A tryptophan sits in a loop of our target, directly after a run of three acidic residues. The target is a DinB-like domain-containing protein from Chloroflexota, possibly just one domain of it, and the binder is an antibody Fv. Every structure and outcome here is computed, and none has been measured.

Target: MATAAEMRQQLAANRAAFKEALSALGGKWEQAAPDDEWTPRKVAEHAIGADVLFSTRCLEAMQSKPSEWERKPLENLDTALATLDAATAIADRAYRYVEDHDLLKMGNPVTDTYPKNVGGILQNAIDHLAEHTATLKKRA

Starting antibody: VH: EVKLVESGGDLVKPGGSLKLSCAASGFTFSGYTMSWVRQTPDKRLEWVATISEDGNLKYYPDSVKGRFTISRDNAKNTLYLQIDSLKSEDTAIYFCARLASSGIFRYWGQGTSVTVSS VL: DIVMTQSPATLSVTPGDRVSLSCRASQTIDNYVHWYQQKSHESPRLLIKFASESASGIPSRFSGSGSGSDFTLSINSVEPEDVGVYYCQNYLFYAITFGGGTKLEIK

Folding the sequences together gives this model.
Amino acid sequence: MATAAEMRQQLAANRAAFKEALSALGGKWEQAAPDDEWTPRKVAEHAIGADVLFSTRCLEAMQSKPSEWERKPLENLDTALATLDAATAIADRAYRYVEDHDLLKMGNPVTDTYPKNVGGILQNAIDHLAEHTATLKKRA
Amino acid sequence: EVKLVESGGDLVKPGGSLKLSCAASGFTFSGYTMSWVRQTPDKRLEWVATISEDGNLKYYPDSVKGRFTISRDNAKNTLYLQIDSLKSEDTAIYFCARLASSGIFRYWGQGTSVTVSS
Amino acid sequence: DIVMTQSPATLSVTPGDRVSLSCRASQTIDNYVHWYQQKSHESPRLLIKFASESASGIPSRFSGSGSGSDFTLSINSVEPEDVGVYYCQNYLFYAITFGGGTKLEIK
């Protein structure tokens, strides 16, 4: 069973890997994707929005006041990177104080594929960043 | 051309087990997330399992958790679904489908029929 | 999970009719909705992706619209080969949900 510290560490590592993959896109920001795949812009809009959503769900489960957040189109890579930095600040507040005993607190990981607790929120956040990092790397 | 061919559907008794297979060709199988989707006799479509490219992440709805196990063998380009503790409500046609990052299922197999009957 | 509710359950029409099929999500999901057609004894076929984008090779009489929680599939002039069941589908964080389907039949 992963500890809260291990999950926080993995999430931070996955966010750093996502930022690296995003930064590496360069001029491919709106490059057409094969068939039914998302463009890099769409991937980033979805992944960053989801990252903020998971942070918000964690804050709510920890009985903390969530930051206000409004999803906006990411018109260029620089905007995406700045938006990711803002999302990272929210994530830092959300997860910094999560400890092992908090993992079982009731929370909403968005879907039933994860346990309905703080641990499920963190696990979804970890997996989601890894998935979209892999997708961005295919586009680079 | 992308091709998905399911097999292993059968008539089984409640409480029994069954393993379905899906042979994939025409694409780099190990590079794609794969899913099983079933269609019950009333024509409803129900997602039942998804597995990541490397096989390390597996997802199920509550209705089948603990009874269904998705797996893949990337060396053989084959997707599997182990179905245990079968119930009458598991009667369906089971489709293998390729899942795009966008959540789209463009490519489906023909399906294999599972009937659970006393 | 998100529930996708389709209406009507069955739609009986005359060739040439303009029809609309409804799909409602139990919460706001932006445009992450895809539409499929399934003809008798066939696998589902992708029609519309991202609520409004036509899939490759789909006749122009099919179109999609909506965002947020209310989505519509339109057929501007129904043809006899359009008989079948139409499904909307959502994908959210590894969870995939389908609507109950709308059966389209010719009078």
């Amino acid at each position: 069973m992963a500890t809260a510290a291990e999950m926080r560490q993995q999430l931070a590592a996955n966010r750093a890997a996502f930022k690296e993959a995003l930064s590496a896109l360069g001029g491919k920001w709106e490059q057409a994707a094969p068939d039914d795949e998302w463009t890099p812009r769409k991937v980033a809009e979805h992944a960053i929005g989801a990252d903020v959503l998971f942070s918000t769900r964690c804050l709510e489960a920890m009985q903390s006041k969530p930051s206000e957040w409004e999803r906006k189109p990411l018109e260029n890579l620089d905007t995406a990177l700045a938006t990711l930095d803002a999302a990272t600040a929210i994530a830092d507040r959300a997860y910094r104080y999560v400890e092992d005993h908090d993992l079982l607190k009731m929370g909403n990981p968005v879907t039933d594929t994860y346990p309905k607790n703080v641990g499920g929120i963190l696990q979804n956040a970890i997996d989601h960043l890894a998935e979209h990092t892999a997708t961005l790397k295919k586009r680079a | 051309e992308v091709k998905l061919v399911e097999s292993g559907g059968d008539l089984v008794k409640p409480g029994g087990s069954l393993k379905l297979s899906c042979a994939a060709s025409g694409f780099t199988f190990s590079g794609y997330t794969m899913s099983w989707v079933r269609q019950t006799p009333d024509k409803r479509l129900e997602w039942v399992a998804t597995i990541s490219e490397d096989g390390n992440l597996k997802y199920y709805p509550d209705s089948v958790k603990g009874r269904f196990t998705i797996s893949r063998d990337n060396a053989k380009n084959t997707l599997y679904l182990q179905i245990d503790s079968l119930k009458s409500e598991d009667t369906a046609i089971y489709f293998c489908a390729r899942l795009a990052s966008s959540g789209i299922f463009r490519y489906w197999g023909q399906g294999t029929s599972v009937t659970v009957s006393s | 999970d998100i529930v996708m509710t389709q209406s009507p359950a069955t739609l009986s029409v005359t060739p040439g009719d303009r029809v609309s099929l409804s799909c409602r999500a139990s919460q706001t999901i932006d445009n992450y909705v895809h539409w499929y057609q399934q003809k008798s004894h066939e696998s589902p076929r992708l029609l519309i992706k991202f609520a409004s984008e036509s899939a490759s090779g789909i006749p122009s009489r099919f179109s999609g619209s909506g965002s947020g929680s209310d989505f519509t599939l339109s057929i501007n002039s129904v043809e006899p080969e359009d008989v079948g069941v139409y499904y909307c589908q959502n994908y959210l964080f590894y969870a995939i949900t389908f609507g109950g389907g709308t059966k389209l039949e010719i009078k």

Numbering runs sequentially along each chain. Antibody residues are marked heavy or light, and unmarked ones belong to the target. Each design modifies the best so far, the incumbent.

Light A95, in CDR-L3, rests against T111. Does light A95S give the target a stronger partner? No, an equivalent one is predicted, and the incumbent stays. The serine finds no lasting contact, so its hydroxyl seems to add little.

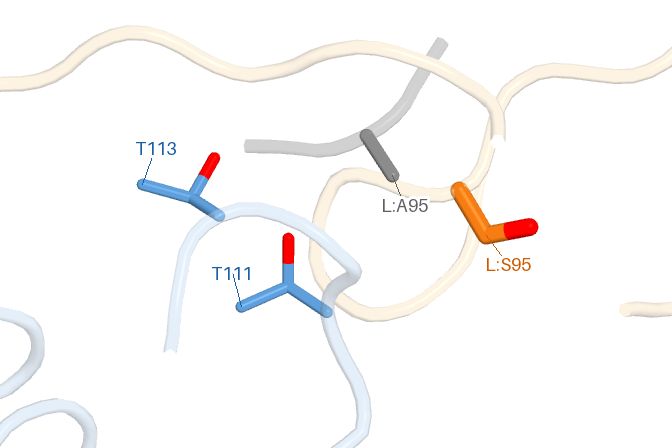
Light A95S near T111 and T113, with the old side chain gray, the new one orange and target residues blue. These views use one predicted model apiece and draw its polar contacts as dashes; only those that persist from model to model count as bonds in the text.

Heavy T33, in CDR-H1, has no stable contact with the target. Does heavy T33K raise binding, lower it or leave it unchanged? Predicted binding is about unchanged, and the threonine stays. The lysine forms a salt bridge with E131, but light Y94 loses its hydrogen bond to the D127 backbone, perhaps cancelling the gain.

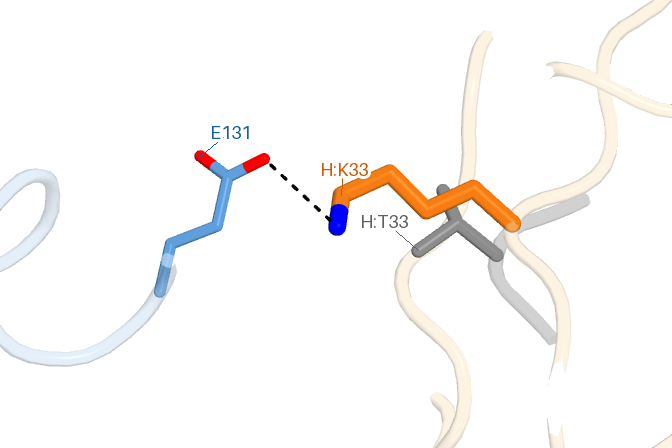
Heavy T33K beside E131.

In CDR-L3, light Y91 grazes E131 and light A95 meets T111. Does light Y91F/A95K do anything to binding? Yes, it weakens it in the model and is dropped. The pose moves, the phenylalanine meets W38, and the lysine finds no steady partner. A long, charged residue may fit poorly where alanine sat, though either change could be responsible.

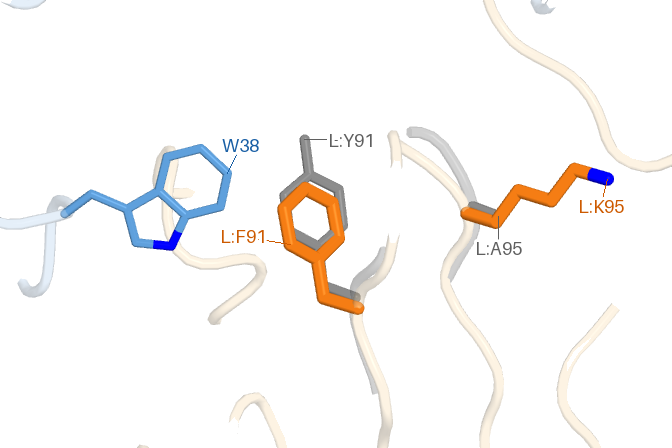
Light Y91F/A95K with W38, the old binder overlaid on the new pose.

Heavy Y59, in CDR-H2, lies against T113 and Y114, and light Y32, in CDR-L1, against W38. Does heavy Y59Q with light Y32D weaken the interaction? No, it is predicted to tighten, and this becomes the incumbent. The glutamine keeps both neighbors and hydrogen-bonds to Y114. The aspartate hydrogen-bonds to W38 and pairs with K42, while heavy R106 and light K49 gain salt bridges to D35. Well-matched polar groups probably offer more here than the rings did, but the credit can't be divided.

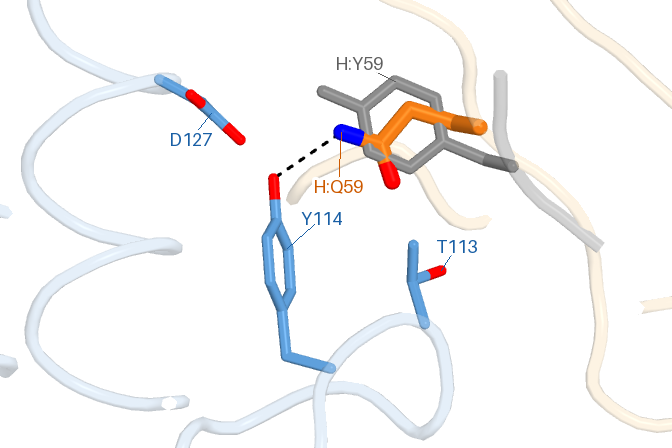
Heavy Y59Q with T113, Y114 and D127.

Heavy L57, in CDR-H2, touches D127, and light F50, in CDR-L2, leans on W38. Does heavy L57K with light F50Y make a stronger partner? No, the model gives a weaker one, which we set aside. The tyrosine touches W38 and K42, but the lysine never settles on D127, and heavy R106 loses its bridge to D35. A nearby opposite charge doesn't guarantee a salt bridge.

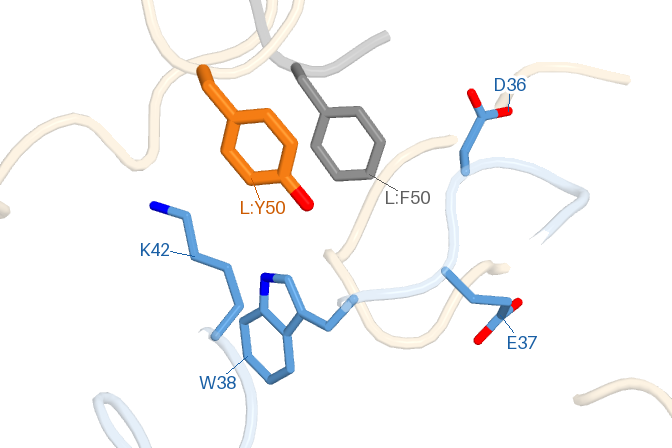
Light F50Y with D36, E37, W38 and K42.

Heavy S101, in CDR-H3, hydrogen-bonds to E37 and the W38 backbone, while light D30, in CDR-L1, pairs with K42. Which way does heavy S101G with light D30W move binding? Predicted binding decreases, so the incumbent holds. Glycine keeps only the backbone bond to E37, and the tryptophan lies against E45 and R71. That new surface apparently doesn't repay the lost hydrogen bonds and salt bridge.

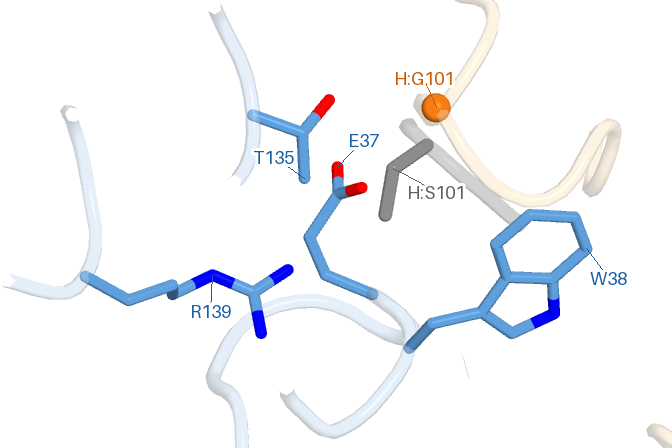
Heavy S101G with E37, W38, T135 and R139.

Heavy S101 still holds the acidic loop, and light Y94, in CDR-L3, touches Y114 and hydrogen-bonds to E131 and the backbones of D127 and H128. Does heavy S101D with light Y94L have any effect? Yes, it strengthens modelled binding, and both changes carry forward. The aspartate keeps the backbone bond to E37 and reaches T135, while the leucine settles against D127, H128 and E131. Leucine may fit that helix better, but with hydrogen bonds lost and like charges brought together, the contacts don't readily explain the gain.

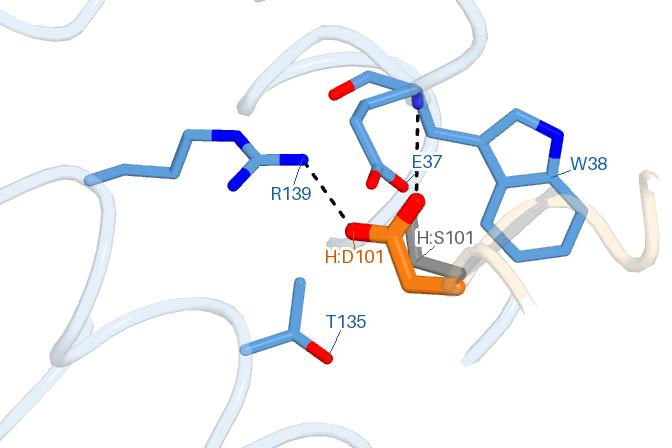
Heavy S101D with E37, W38, T135 and R139.

In CDR-H3, heavy I104 rests on D36, and heavy R106 forms salt bridges with D35 and D36. Does heavy I104N/R106H loosen the interaction? Yes, the prediction is far worse, and the pair is discarded. The model can't place the antibody reliably, so there are no new contacts to read. Histidine is shorter than arginine and mostly uncharged, making lost salt bridges a plausible cause, though losing the isoleucine may matter too.

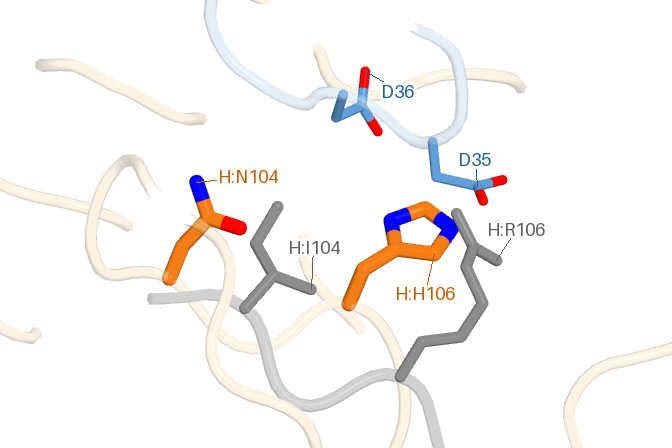
Heavy I104N/R106H with D35 and D36.

Light F93, in CDR-L3, sits among H46, A50, L53, F54 and V110. Is light F93L a stronger partner for the target? No, it is computed to be equivalent, and phenylalanine stays. The leucine touches F54, V110, T111 and H128, suggesting that this largely hydrophobic patch accepts more than one greasy shape.

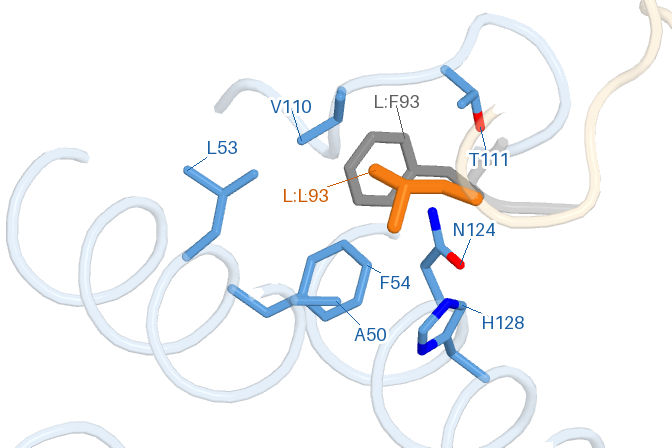
Light F93L with A50, L53, F54, V110, T111 and H128.

Heavy I104 contacts D36, and light L94 lies along D127, H128 and E131. Does binding rise, fall or hold with heavy I104G and light L94R? It is predicted to fall, and neither change is kept. The arginine bridges to E131 and hydrogen-bonds to Y114 and N124. However, the glycine loses touch with the target, and heavy S102 lets go of the D36 backbone. A looser hold on the acidic loop may outweigh the new bonds.

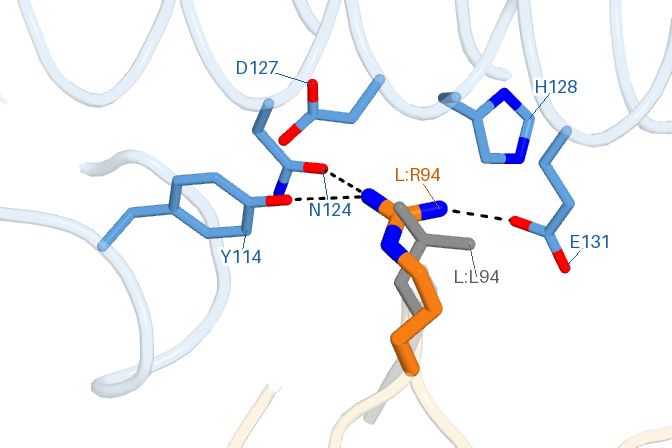
Light L94R with Y114, N124, D127, H128 and E131.

In the current incumbent, heavy T33 just brushes E131. Does heavy T33K do anything in this setting? Yes, it strengthens predicted binding and joins the incumbent. The lysine again bridges to E131, despite the like charge of K138 nearby, and light Y91 gains a hydrogen bond to the same glutamate. Earlier, light Y94 also bonded to E131, so its replacement by leucine may have freed the acid for the lysine, although other positions have changed as well.

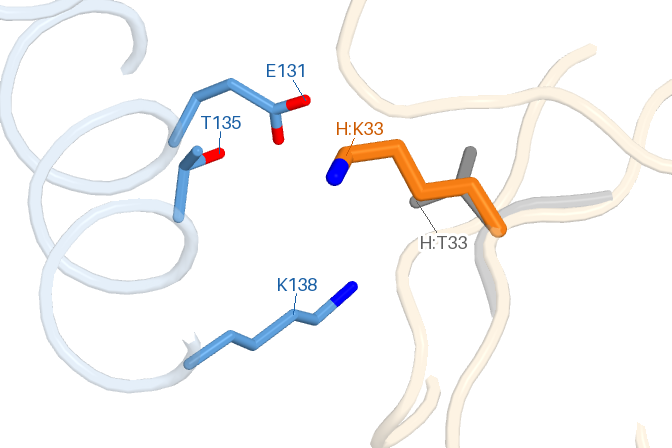
Heavy T33K with E131, T135 and K138.

Heavy G31, in CDR-H1, hydrogen-bonds to K138 through its backbone, and heavy I104 sits against D36. Does heavy G31W/I104R weaken the interaction? Yes, the predicted loss is large, and the incumbent stands. The tryptophan keeps the backbone bond and leans on K138, while the arginine bonds to the D36 backbone without forming a salt bridge. The antibody shifts and heavy S102 loses its bond to D36, perhaps to accommodate the added bulk.

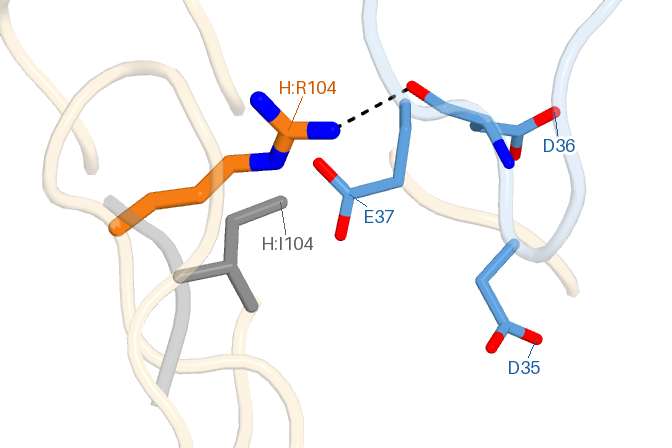
Heavy I104R with D35, D36 and E37.

Heavy S102, in CDR-H3, hydrogen-bonds to D36 and E37 and touches W38, and light F50 covers the same stretch. Does heavy S102N with light F50V make a stronger partner? No, a far weaker one is predicted, and we leave it behind. The asparagine keeps D36 and W38 but loses E37, the valine makes no lasting contact, and the pose moves. Valine is probably too short to stand in for the ring.

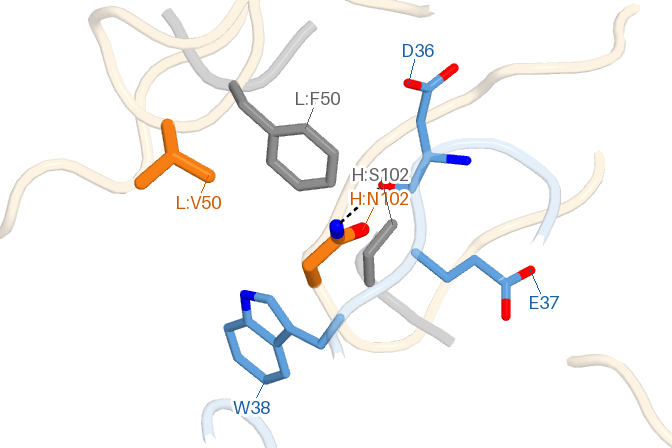
Heavy S102N and light F50V with D36, E37 and W38.

Light F50 spans D36, E37 and W38. What does light F50Q alone do to binding? Predicted binding drops sharply, so the phenylalanine remains. Glutamine touches only W38, and heavy S102 loses its bond to the D36 backbone. This single change isolates the position, and suggests that a flexible amide can't support the loop as a flat ring does.

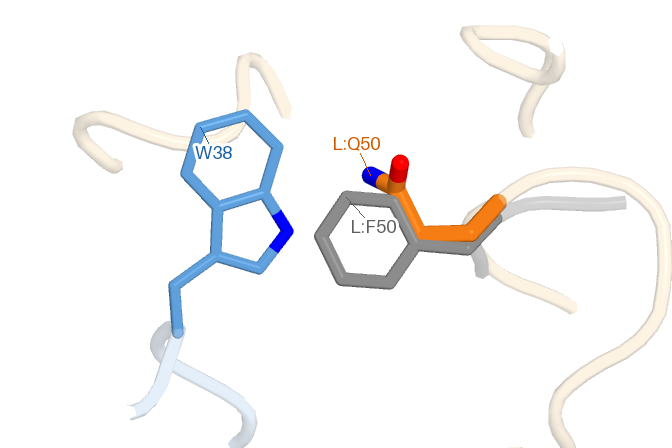
Light F50Q with W38, the old binder overlaid on the new pose.

The best design carries heavy T33K/Y59Q/S101D and light Y32D/Y94L. It is predicted to bind far better than the start, with a confidently modelled interface.

Final antibody: VH: EVKLVESGGDLVKPGGSLKLSCAASGFTFSGYKMSWVRQTPDKRLEWVATISEDGNLKQYPDSVKGRFTISRDNAKNTLYLQIDSLKSEDTAIYFCARLADSGIFRYWGQGTSVTVSS VL: DIVMTQSPATLSVTPGDRVSLSCRASQTIDNDVHWYQQKSHESPRLLIKFASESASGIPSRFSGSGSGSDFTLSINSVEPEDVGVYYCQNYLFLAITFGGGTKLEIK

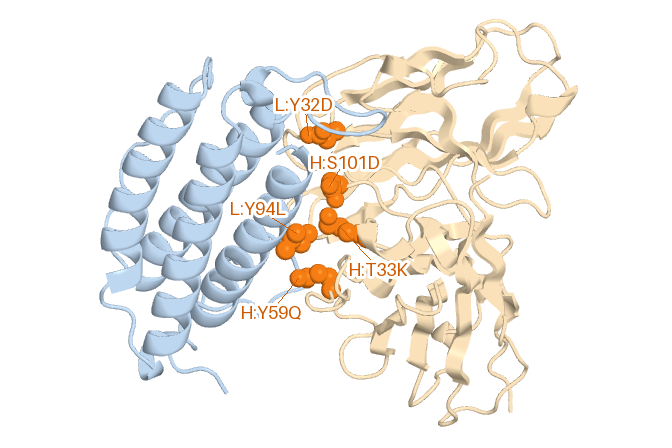
The final complex, with the target pale blue, the binder pale orange and side chains that differ from the start as orange spheres.

So what does this target want? The predictions favor a close hold on the loop from D35 to W38: phenylalanine at light 50, positive charges at heavy R106 and light K49, and hydrogen bonds from heavy S102. Isoleucine looks worth keeping at heavy 104, since every design replacing it fares worse, though each also carries another change.

Around that loop, the predictions favor matched polar groups: aspartate at light 32 for W38 and K42, glutamine at heavy 59 for Y114, and acids at heavy 53 and 101, both of which pair with K138 in the final model. E131 suits lysine at heavy 33, at least in the design with leucine at light 94. The patch around F54 and V110 takes either phenylalanine or leucine at light 93, and light 95 does best small.

The models argue against giving up the ring at light 50, stripping salt bridges, and adding bulk or charge just because a possible partner lies nearby.